Substitutions in a minibinder against a Streptomyces sigma-70 factor

The binder covers a mostly helical surface, nonpolar with charged edges, on a Streptomyces DNA-directed RNA polymerase sigma-70 factor. The target sequence may represent just one domain of the protein.

Target: MSRPMDNSQGFEDVYRRTYLPVLRFLRRRLPSTAAEDAAAEVFLVAWRNRHELRGKELPWLYGIARRVAANTVRSSDRAGRLDSIRAHHDGGTAPAAEDAVLYRLGAQGVLDRLPAQEQEVLLLVAWDGLSVRDAARVLGCSAGAFRVRMHRARRMLEAAVAADEMQISEVGLPVDGRTR

Starting binder, 69 residues: MSDFEEFLKFFKDLKEKLENTGKSFREVAEELGLLENPEGYALAIAAFIYLVVYDPEFFKKLFDDDDDE

Folding the sequences together gives this model.
Amino acid sequence: MSRPMDNSQGFEDVYRRTYLPVLRFLRRRLPSTAAEDAAAEVFLVAWRNRHELRGKELPWLYGIARRVAANTVRSSDRAGRLDSIRAHHDGGTAPAAEDAVLYRLGAQGVLDRLPAQEQEVLLLVAWDGLSVRDAARVLGCSAGAFRVRMHRARRMLEAAVAADEMQISEVGLPVDGRTR
Amino acid sequence: MSDFEEFLKFFKDLKEKLENTGKSFREVAEELGLLENPEGYALAIAAFIYLVVYDPEFFKKLFDDDDDE
């Protein structure tokens, strides 16, 4: 009869499960303060249109989030203030990579070296668990095109890992066995 | 060596949860509390990259879509 989002309780359950993923999706595209405002907008739009959901919640919410983020960027561009927002990407390798013990392994820096589009492809499917079909719908491309982009993204990540000589490769010891 | 083995145990536990529950990487990382602070997040990113690059079973499953075409 009803879909999970058709009533307040069902919507609240979806909100609790999906708020952080949606916020992180937006933070990859917007500065932190804009991302929080955009997340609130996403869930307002989701509530207003909750009866239109056909399928899984997270891909649907990501579709809304992508449109909200694109609108936010266009509005800032027209206002002439986008330069500071776009420049935040240089300080926005979040989390700060050198604060973590594992940053010396190069992991966050390696991922950040990929262009944003390739990161998004990997994150939608491998991190968030969307099917290729759903992820392609989020990005507005065919499933075939998405698969090509996945292979390219993995090859780029693989090359970035090799260039940084990550010490956790193969779950084995460093080549010398007594790292410095 | 024991510190490195602690890291390996963590990756094995994570991978086991992924395989046994059918949950996404993000969901498993959240249940392990990794996404609550920068150090945990960096660990999750390291494990993520390892799985994508060095675990052929993990990456192949991403393409399978559960073929319900």

The binder's third helix lies across the target's Ala107, Leu122, Trp127 and Leu157. Its second helix meets Trp127 from another side, and its fourth reaches Arg147, Met150 and His151. All structures and effects described here are computed predictions, and none is measured. Each candidate is made from, and compared with, the best design so far, called the working design.

1. Y54T shortens a side chain on the binder's third helix, where Tyr54 rests against the target's Val161. Predicted affinity is essentially unchanged, and the starting binder remains the working design. Thr54 makes no lasting contact, and the binder repositions so that its Asp66 meets the target's Val132. The ring's contact seems dispensable, or else is compensated.

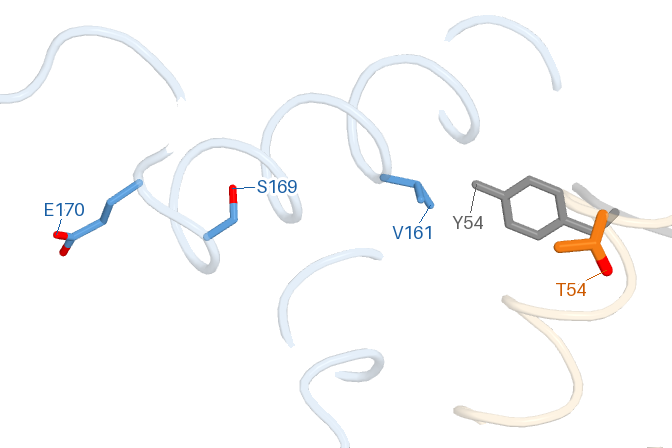
Y54T near the target's Val161, Ser169 and Glu170, with the old side chain gray, the new one orange and target residues blue. The close-ups each come from a single predicted structure, whose polar contacts are dashed; the discussion ignores those that don't recur across predictions.

2. L8F/F63W enlarges the binder's Leu8, a first-helix residue with no regular target contact, and Phe63, which lies against the target's Arg147, Met150 and His151. The pair is computed to be neutral and is not kept. Phe8 reaches the target's Pro174, while Trp63 retains the old neighbors and adds a hydrogen bond from its backbone to Arg147. The extra contacts bring no evident gain.

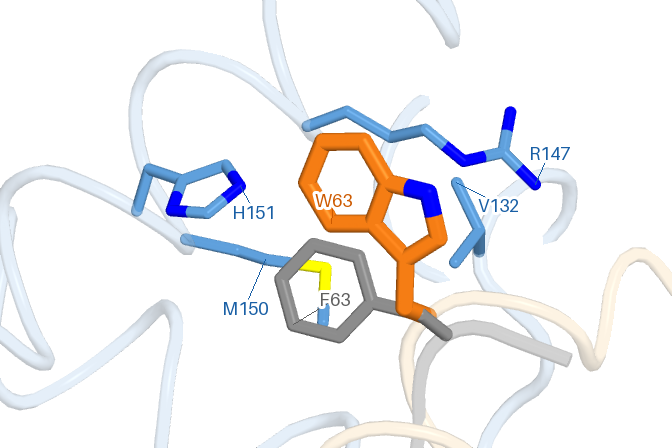
F63W beside the target's Arg147, Met150 and His151.

3. S24F/F48I changes the binder's loop residue Ser24, which grazes the target's Trp127, Asp128 and Gly129, and third-helix Phe48, which sits among the target's Leu122, Leu123, Ala126 and Trp127. By the model, this candidate is far less likely to bind, and it is dropped. No reliable binding arrangement emerges, so there are no new contacts to interpret. Isoleucine may fill the ring's site poorly, or phenylalanine may crowd the loop.

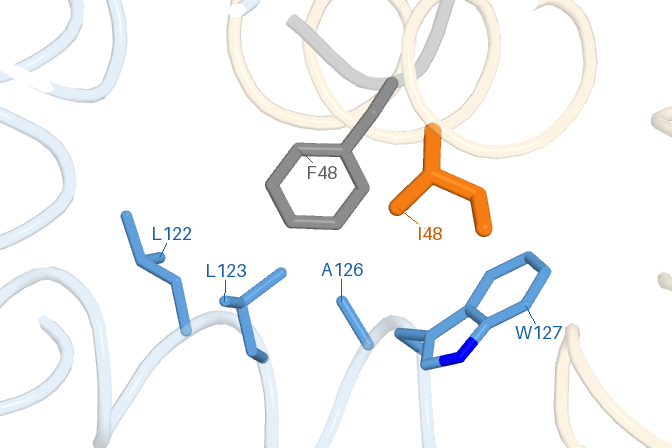
F48I with the target's Leu122, Leu123, Ala126 and Trp127.

4. P38D puts an acid in place of Pro38, which begins the binder's third helix and has no consistent partner on the target. Predicted binding holds level, so the working design stays. Asp38 only brushes the target's Arg24. The target's Arg104 gains a salt bridge from binder Glu39 and a contact from binder Leu43, apparently to little net effect.

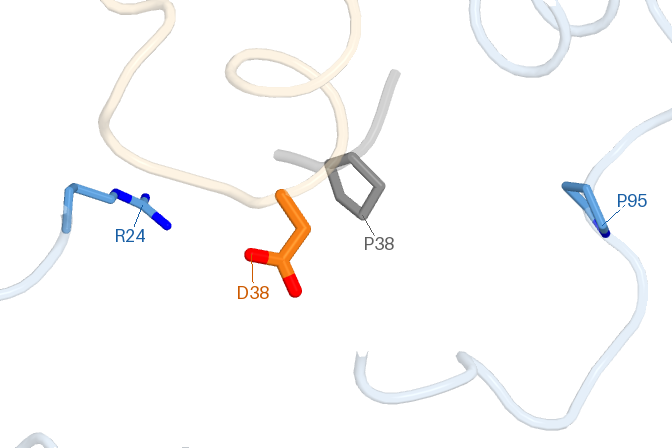
P38D near the target's Arg24 and Pro95.

5. F4E/R26S replaces the binder's Phe4, which touches the target's Val171, and second-helix Arg26. That arginine contacts the target's Pro21 and Trp127, shares a backbone hydrogen bond with Trp127 and forms a salt bridge with Asp128. Predicted affinity hardly moves, and neither substitution is retained. In a shifted complex, Glu4 loses touch with the target, while Ser26 keeps the backbone bond and adds another hydrogen bond to the Trp127 backbone. The Asp128 bridge appears expendable.

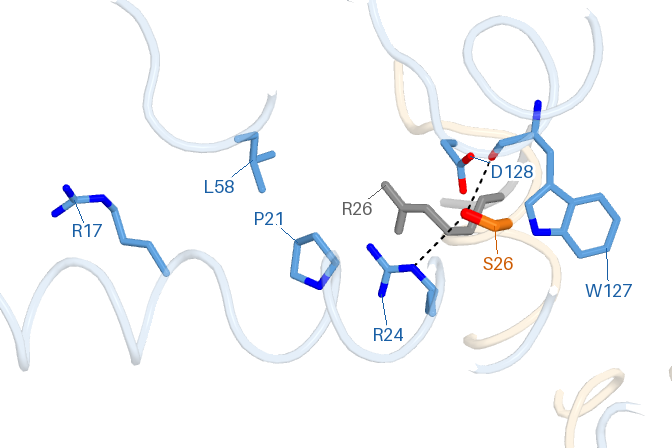
R26S among the target's Pro21, Arg24, Trp127 and Asp128.

6. F4E/F25L again removes the binder ring that touches the target's Val171, along with second-helix Phe25, which leans on the target's Trp127. Predicted affinity rises, and this becomes the working design. Glu4 skims the target's Val171 and Gly172, and Leu25 stays against Trp127. Leucine may fit more comfortably there, but the contacts do not explain the gain, and neither substitution is tested alone.

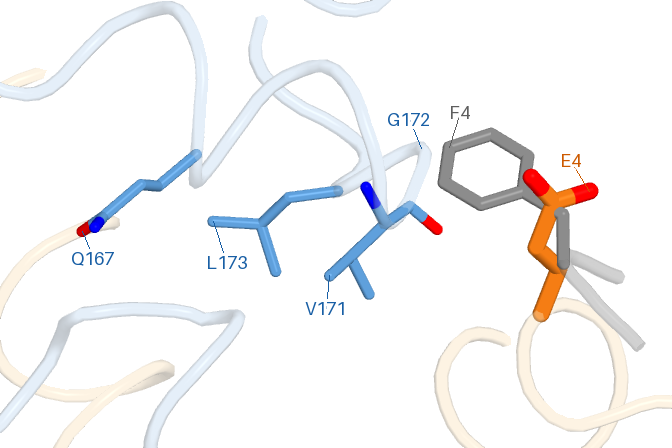
F4E near the target's Val171, Gly172 and Leu173.

7. R26D reverses the charge of the binder's Arg26, still in contact with the target's Pro21, Trp127 and Asp128. The substitution is predicted to stabilize the complex and is carried forward. The binder resettles, with Asp26 forming salt bridges to the target's Arg24 and Arg28. It keeps the backbone bond to Trp127 and gains a further hydrogen bond to that residue. Binder Glu30 now meets the target's Arg24, and binder Asp66 its Arg133. With arginines so close, this site probably suits a short acid better than another positive charge.

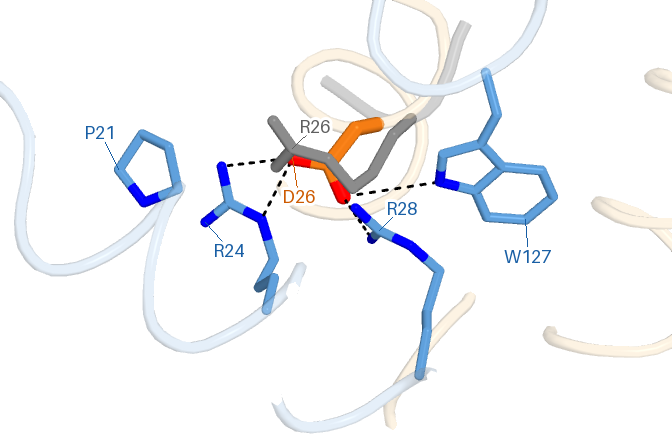
R26D with the target's Pro21, Arg24, Arg28 and Trp127, the old binder laid onto the new pose.

8. L25F/I45Y restores the ring at binder position 25, where leucine touches the target's Trp127 and bonds to its backbone. It also enlarges third-helix Ile45, which contacts the target's Ala107, Leu111 and Trp127. The computed effect is negligible, and the pair is set aside. Phe25 touches Trp127 without the backbone bond, while Tyr45 keeps the isoleucine's partners and adds the target's Gln108. There seems to be room for a ring at 45, although opposing effects could be canceling.

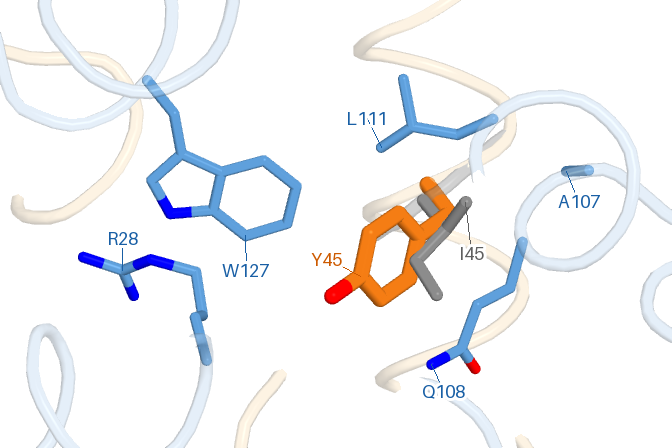
I45Y with the target's Ala107, Gln108, Leu111 and Trp127.

9. I45D places a charge where the binder's Ile45 meets the target's Ala107, Leu111 and Trp127. Predicted binding is weaker, and the candidate is discarded. As the binder shifts, Asp45 gives up those nonpolar contacts and pairs with the target's Arg28, which binder Asp26 loses. The likely cost is that packing is sacrificed for a salt bridge that merely replaces an existing one.

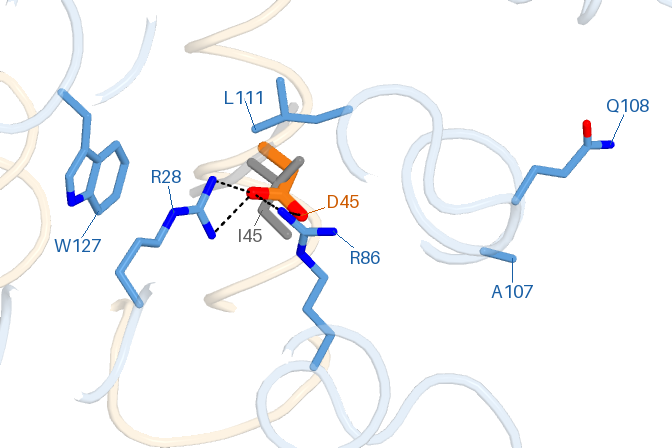
I45D with the target's Arg28, Ala107, Leu111 and Trp127.

10. E30A/F63W trims the binder's second-helix Glu30, which lies against the target's Arg24, and enlarges Phe63 beside the target's Arg147, Met150 and His151. The combination is computed to be favorable and becomes the working design. Ala30 still touches Arg24, and Trp63 again adds its backbone bond to Arg147. The binder moves, gaining a backbone hydrogen bond between its Asp65 and the target's Val132 but losing one from its Val53 to the target's Arg154. F63W brought no gain alongside L8F, so the benefit may come from Ala30, the pairing or the changed background.

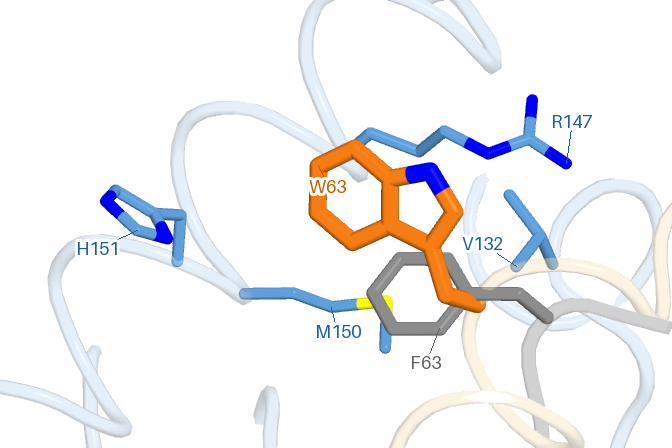
F63W with the target's Val132, Arg147, Met150 and His151.

11. I45D/L62V alters the binder's Ile45, now against the target's Ala107 and Trp127, and fourth-helix Leu62, against the target's Val125 and Ala126. Predicted affinity falls, so the working design stands. Asp45 scarcely reaches Ala107, Val62 makes no persistent contact, and the displaced binder loses the bond from its Trp63 to the target's Arg147. I45D was unfavorable alone and could account for the decline, leaving the cost of valine uncertain.

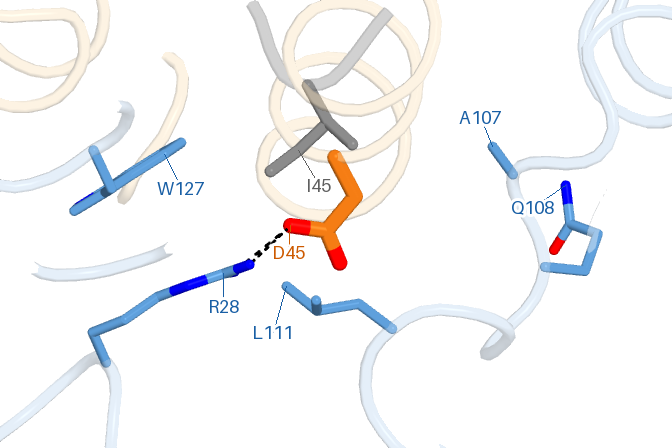
I45D near the target's Ala107, Leu111 and Trp127.

12. E6K/D26E reverses the charge of the binder's Glu6, which has no regular target contact, and lengthens Asp26, the partner of the target's Arg24, Arg28 and Trp127. The pair is predicted to destabilize the complex severely and is not adopted. Lys6 also stays clear of the target. Glu26 keeps the Arg24 bridge and the backbone bond, but loses the Arg28 bridge and the additional hydrogen bond to Trp127. The extra methylene may misplace the carboxylate, though an indirect effect of Lys6 cannot be excluded.

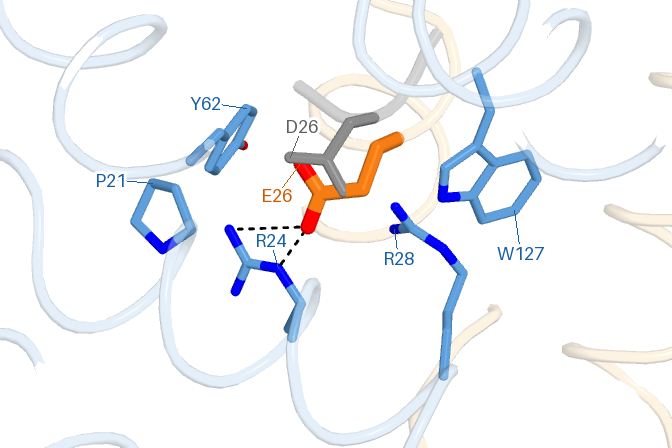
D26E with the target's Arg24, Arg28 and Trp127.

13. V53W/W63D changes the binder's third-helix Val53, against the target's Leu157 and Glu158, and Trp63, against the target's Arg147, Met150 and His151. The model makes binding less likely, and the candidate is dropped. Trp53 trades Leu157 for the target's Val161. Asp63 forms a salt bridge with Arg147 and a hydrogen bond with His151, but leaves Met150. In the shifted complex, binder Val52 also loses its hold on the target's Arg154. The new polar bonds apparently cannot repay the disturbed packing, and either substitution could be responsible.

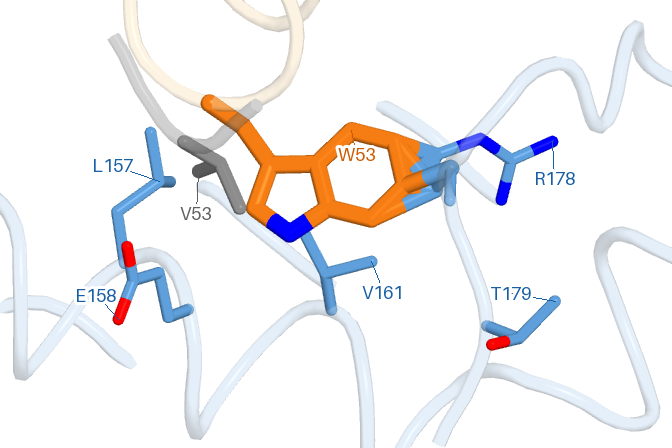
V53W beside the target's Leu157, Glu158 and Val161.

14. S24R/A30D adds charges at the binder's Ser24, lightly touching the target's Trp127, Asp128 and Gly129, and Ala30, next to the target's Arg24. Predicted binding is much weaker, and the working design is unchanged. The new arginine bonds to the backbone of the target's Asp128 but comes close to the target's own Arg24, with which Asp30 forms a salt bridge. The binder shifts, and its Asp26 loses the Arg28 bridge and a hydrogen bond to Trp127. Repulsion and crowding at binder position 24 are plausible causes, but Asp30 may contribute.

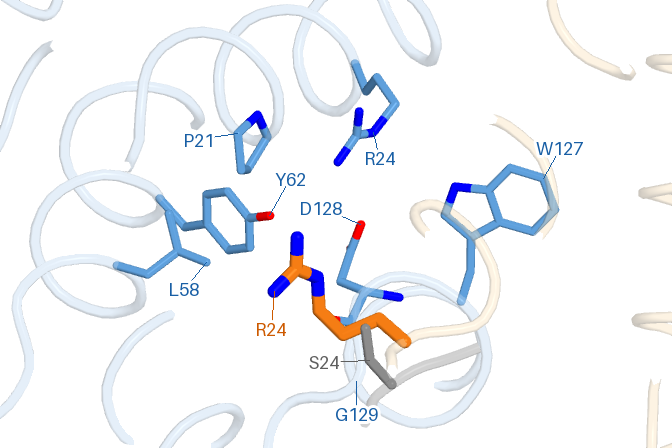
S24R near the target's Arg24, Trp127, Asp128 and Gly129.

15. I49V removes a carbon from the binder's third-helix Ile49, which touches the target's Ala107, Val110, Leu157 and Ile168. Predicted affinity is about the same, and isoleucine stays. Val49 reaches only Ala107, while binder Tyr54 gains a hydrogen bond to the target's Glu165. That bond may offset the loss, or the site may simply tolerate looser filling.

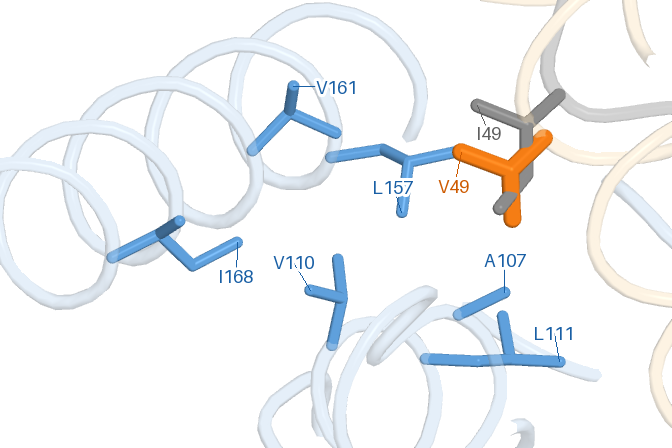
I49V with the target's Ala107, Val110, Leu157 and Ile168.

16. F59Y/D64T modifies the binder's fourth helix, where Phe59 lies against the target's Met150 and Arg154, and Asp64 grazes the target's Arg147. The computed stability of the complex changes little, so the pair is not kept. Both new residues preserve the old contacts, and binder Leu62 regains the target's Met150. The ring probably does the same job with or without a hydroxyl.

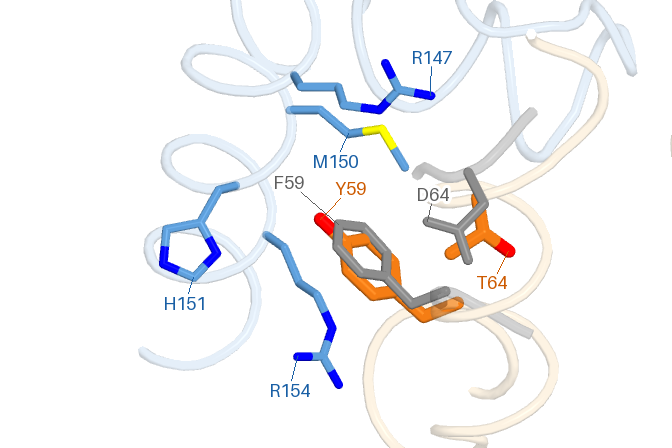
F59Y/D64T beside the target's Arg147, Met150 and Arg154.

17. F7Q/D66H replaces the binder's Phe7, which makes no sustained target contact, and tail residue Asp66, which forms a salt bridge with the target's Arg147. Predicted binding is neither stronger nor weaker, and the working design stays. Gln7 remains off the interface, and His66 hydrogen-bonds to Arg147. Binder Asp65 loses its backbone bond to the target's Val132. A polar contact at 66 seems sufficient without the negative charge.

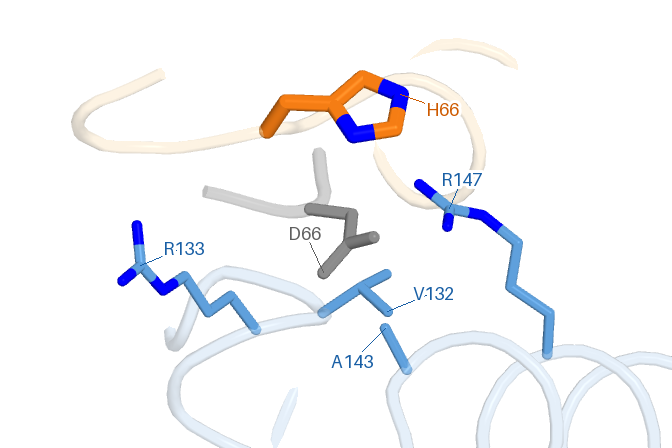
D66H near the target's Val132, Arg133 and Arg147.

18. D64Y/D66L exchanges binder acids for bulky uncharged residues, where Asp64 brushes the target's Arg147 and Asp66 pairs with it. This is computed to be unfavorable and is not carried forward. Tyr64 has no stable contact, and Leu66 only skims Arg147. The binder slips, its Leu62 leaving the target's Ala126 and its Asp65 leaving Ser131 and Val132. Since each acid was replaceable in other candidates, the likelier problem is losing them together or leaving Arg147 without a polar side-chain partner.

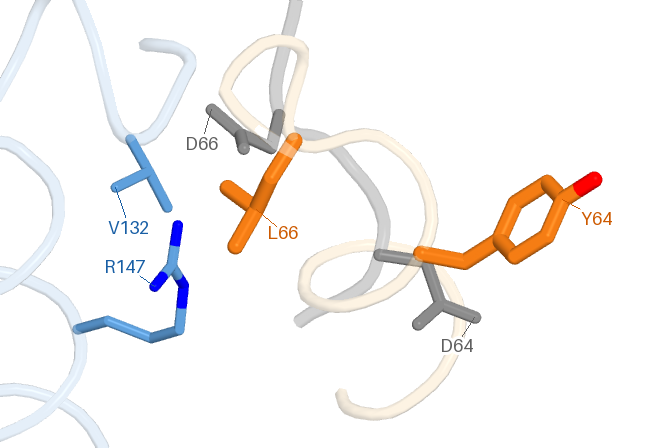
D64Y/D66L near the target's Val132 and Arg147, with the old binder laid onto the new pose.

The best design overall is candidate 10, carrying F4E/F25L/R26D/E30A/F63W. Its predicted binding is far stronger than that of the starting binder, and its interface is modelled with confidence.

Final binder: MSDEEEFLKFFKDLKEKLENTGKSLDEVAAELGLLENPEGYALAIAAFIYLVVYDPEFFKKLWDDDDDE

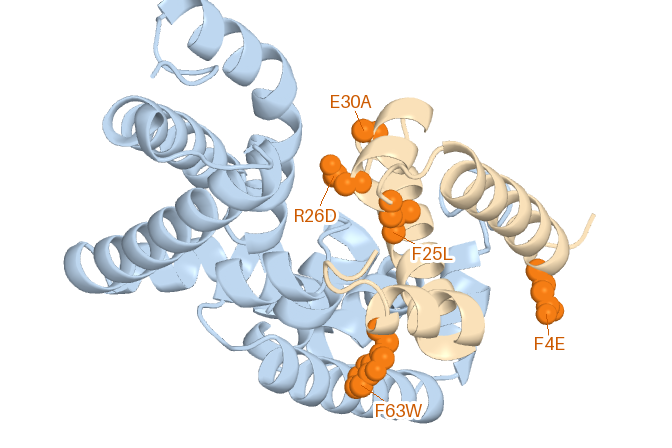
The final complex, with the target pale blue, the binder pale orange and side chains that differ from the start as orange spheres.

The predictions favor a nonpolar third helix, with binder Ile45, Phe48, Ile49, Val52 and Val53 covering the target's surface from Ala107 and Trp127 to Leu157. Position 45 appears to need a side chain that can pack, isoleucine or possibly tyrosine, whereas 49 accepts valine and 54 accepts threonine. On the fourth helix, the favored design has aromatic rings at 59 and 63 against the target's Met150, with leucine at 62 against its Val125 and Ala126. Beyond these, a polar residue at binder position 66 seems to suit the target's Arg147.

The clearest predicted gain from a single substitution is aspartate at binder position 26, between the target's Arg24, Arg28 and Trp127, accompanied in the final design by Leu25 and Ala30. The clearest substitution to avoid is aspartate at 45. Evidence from pairs alone also argues against bulk at binder position 24, a longer acid at 26, replacing Phe48 with isoleucine, and combining tryptophan at 53 with aspartate at 63. The model does not reward a new salt bridge that comes at the expense of nonpolar packing or the bonds around Asp26.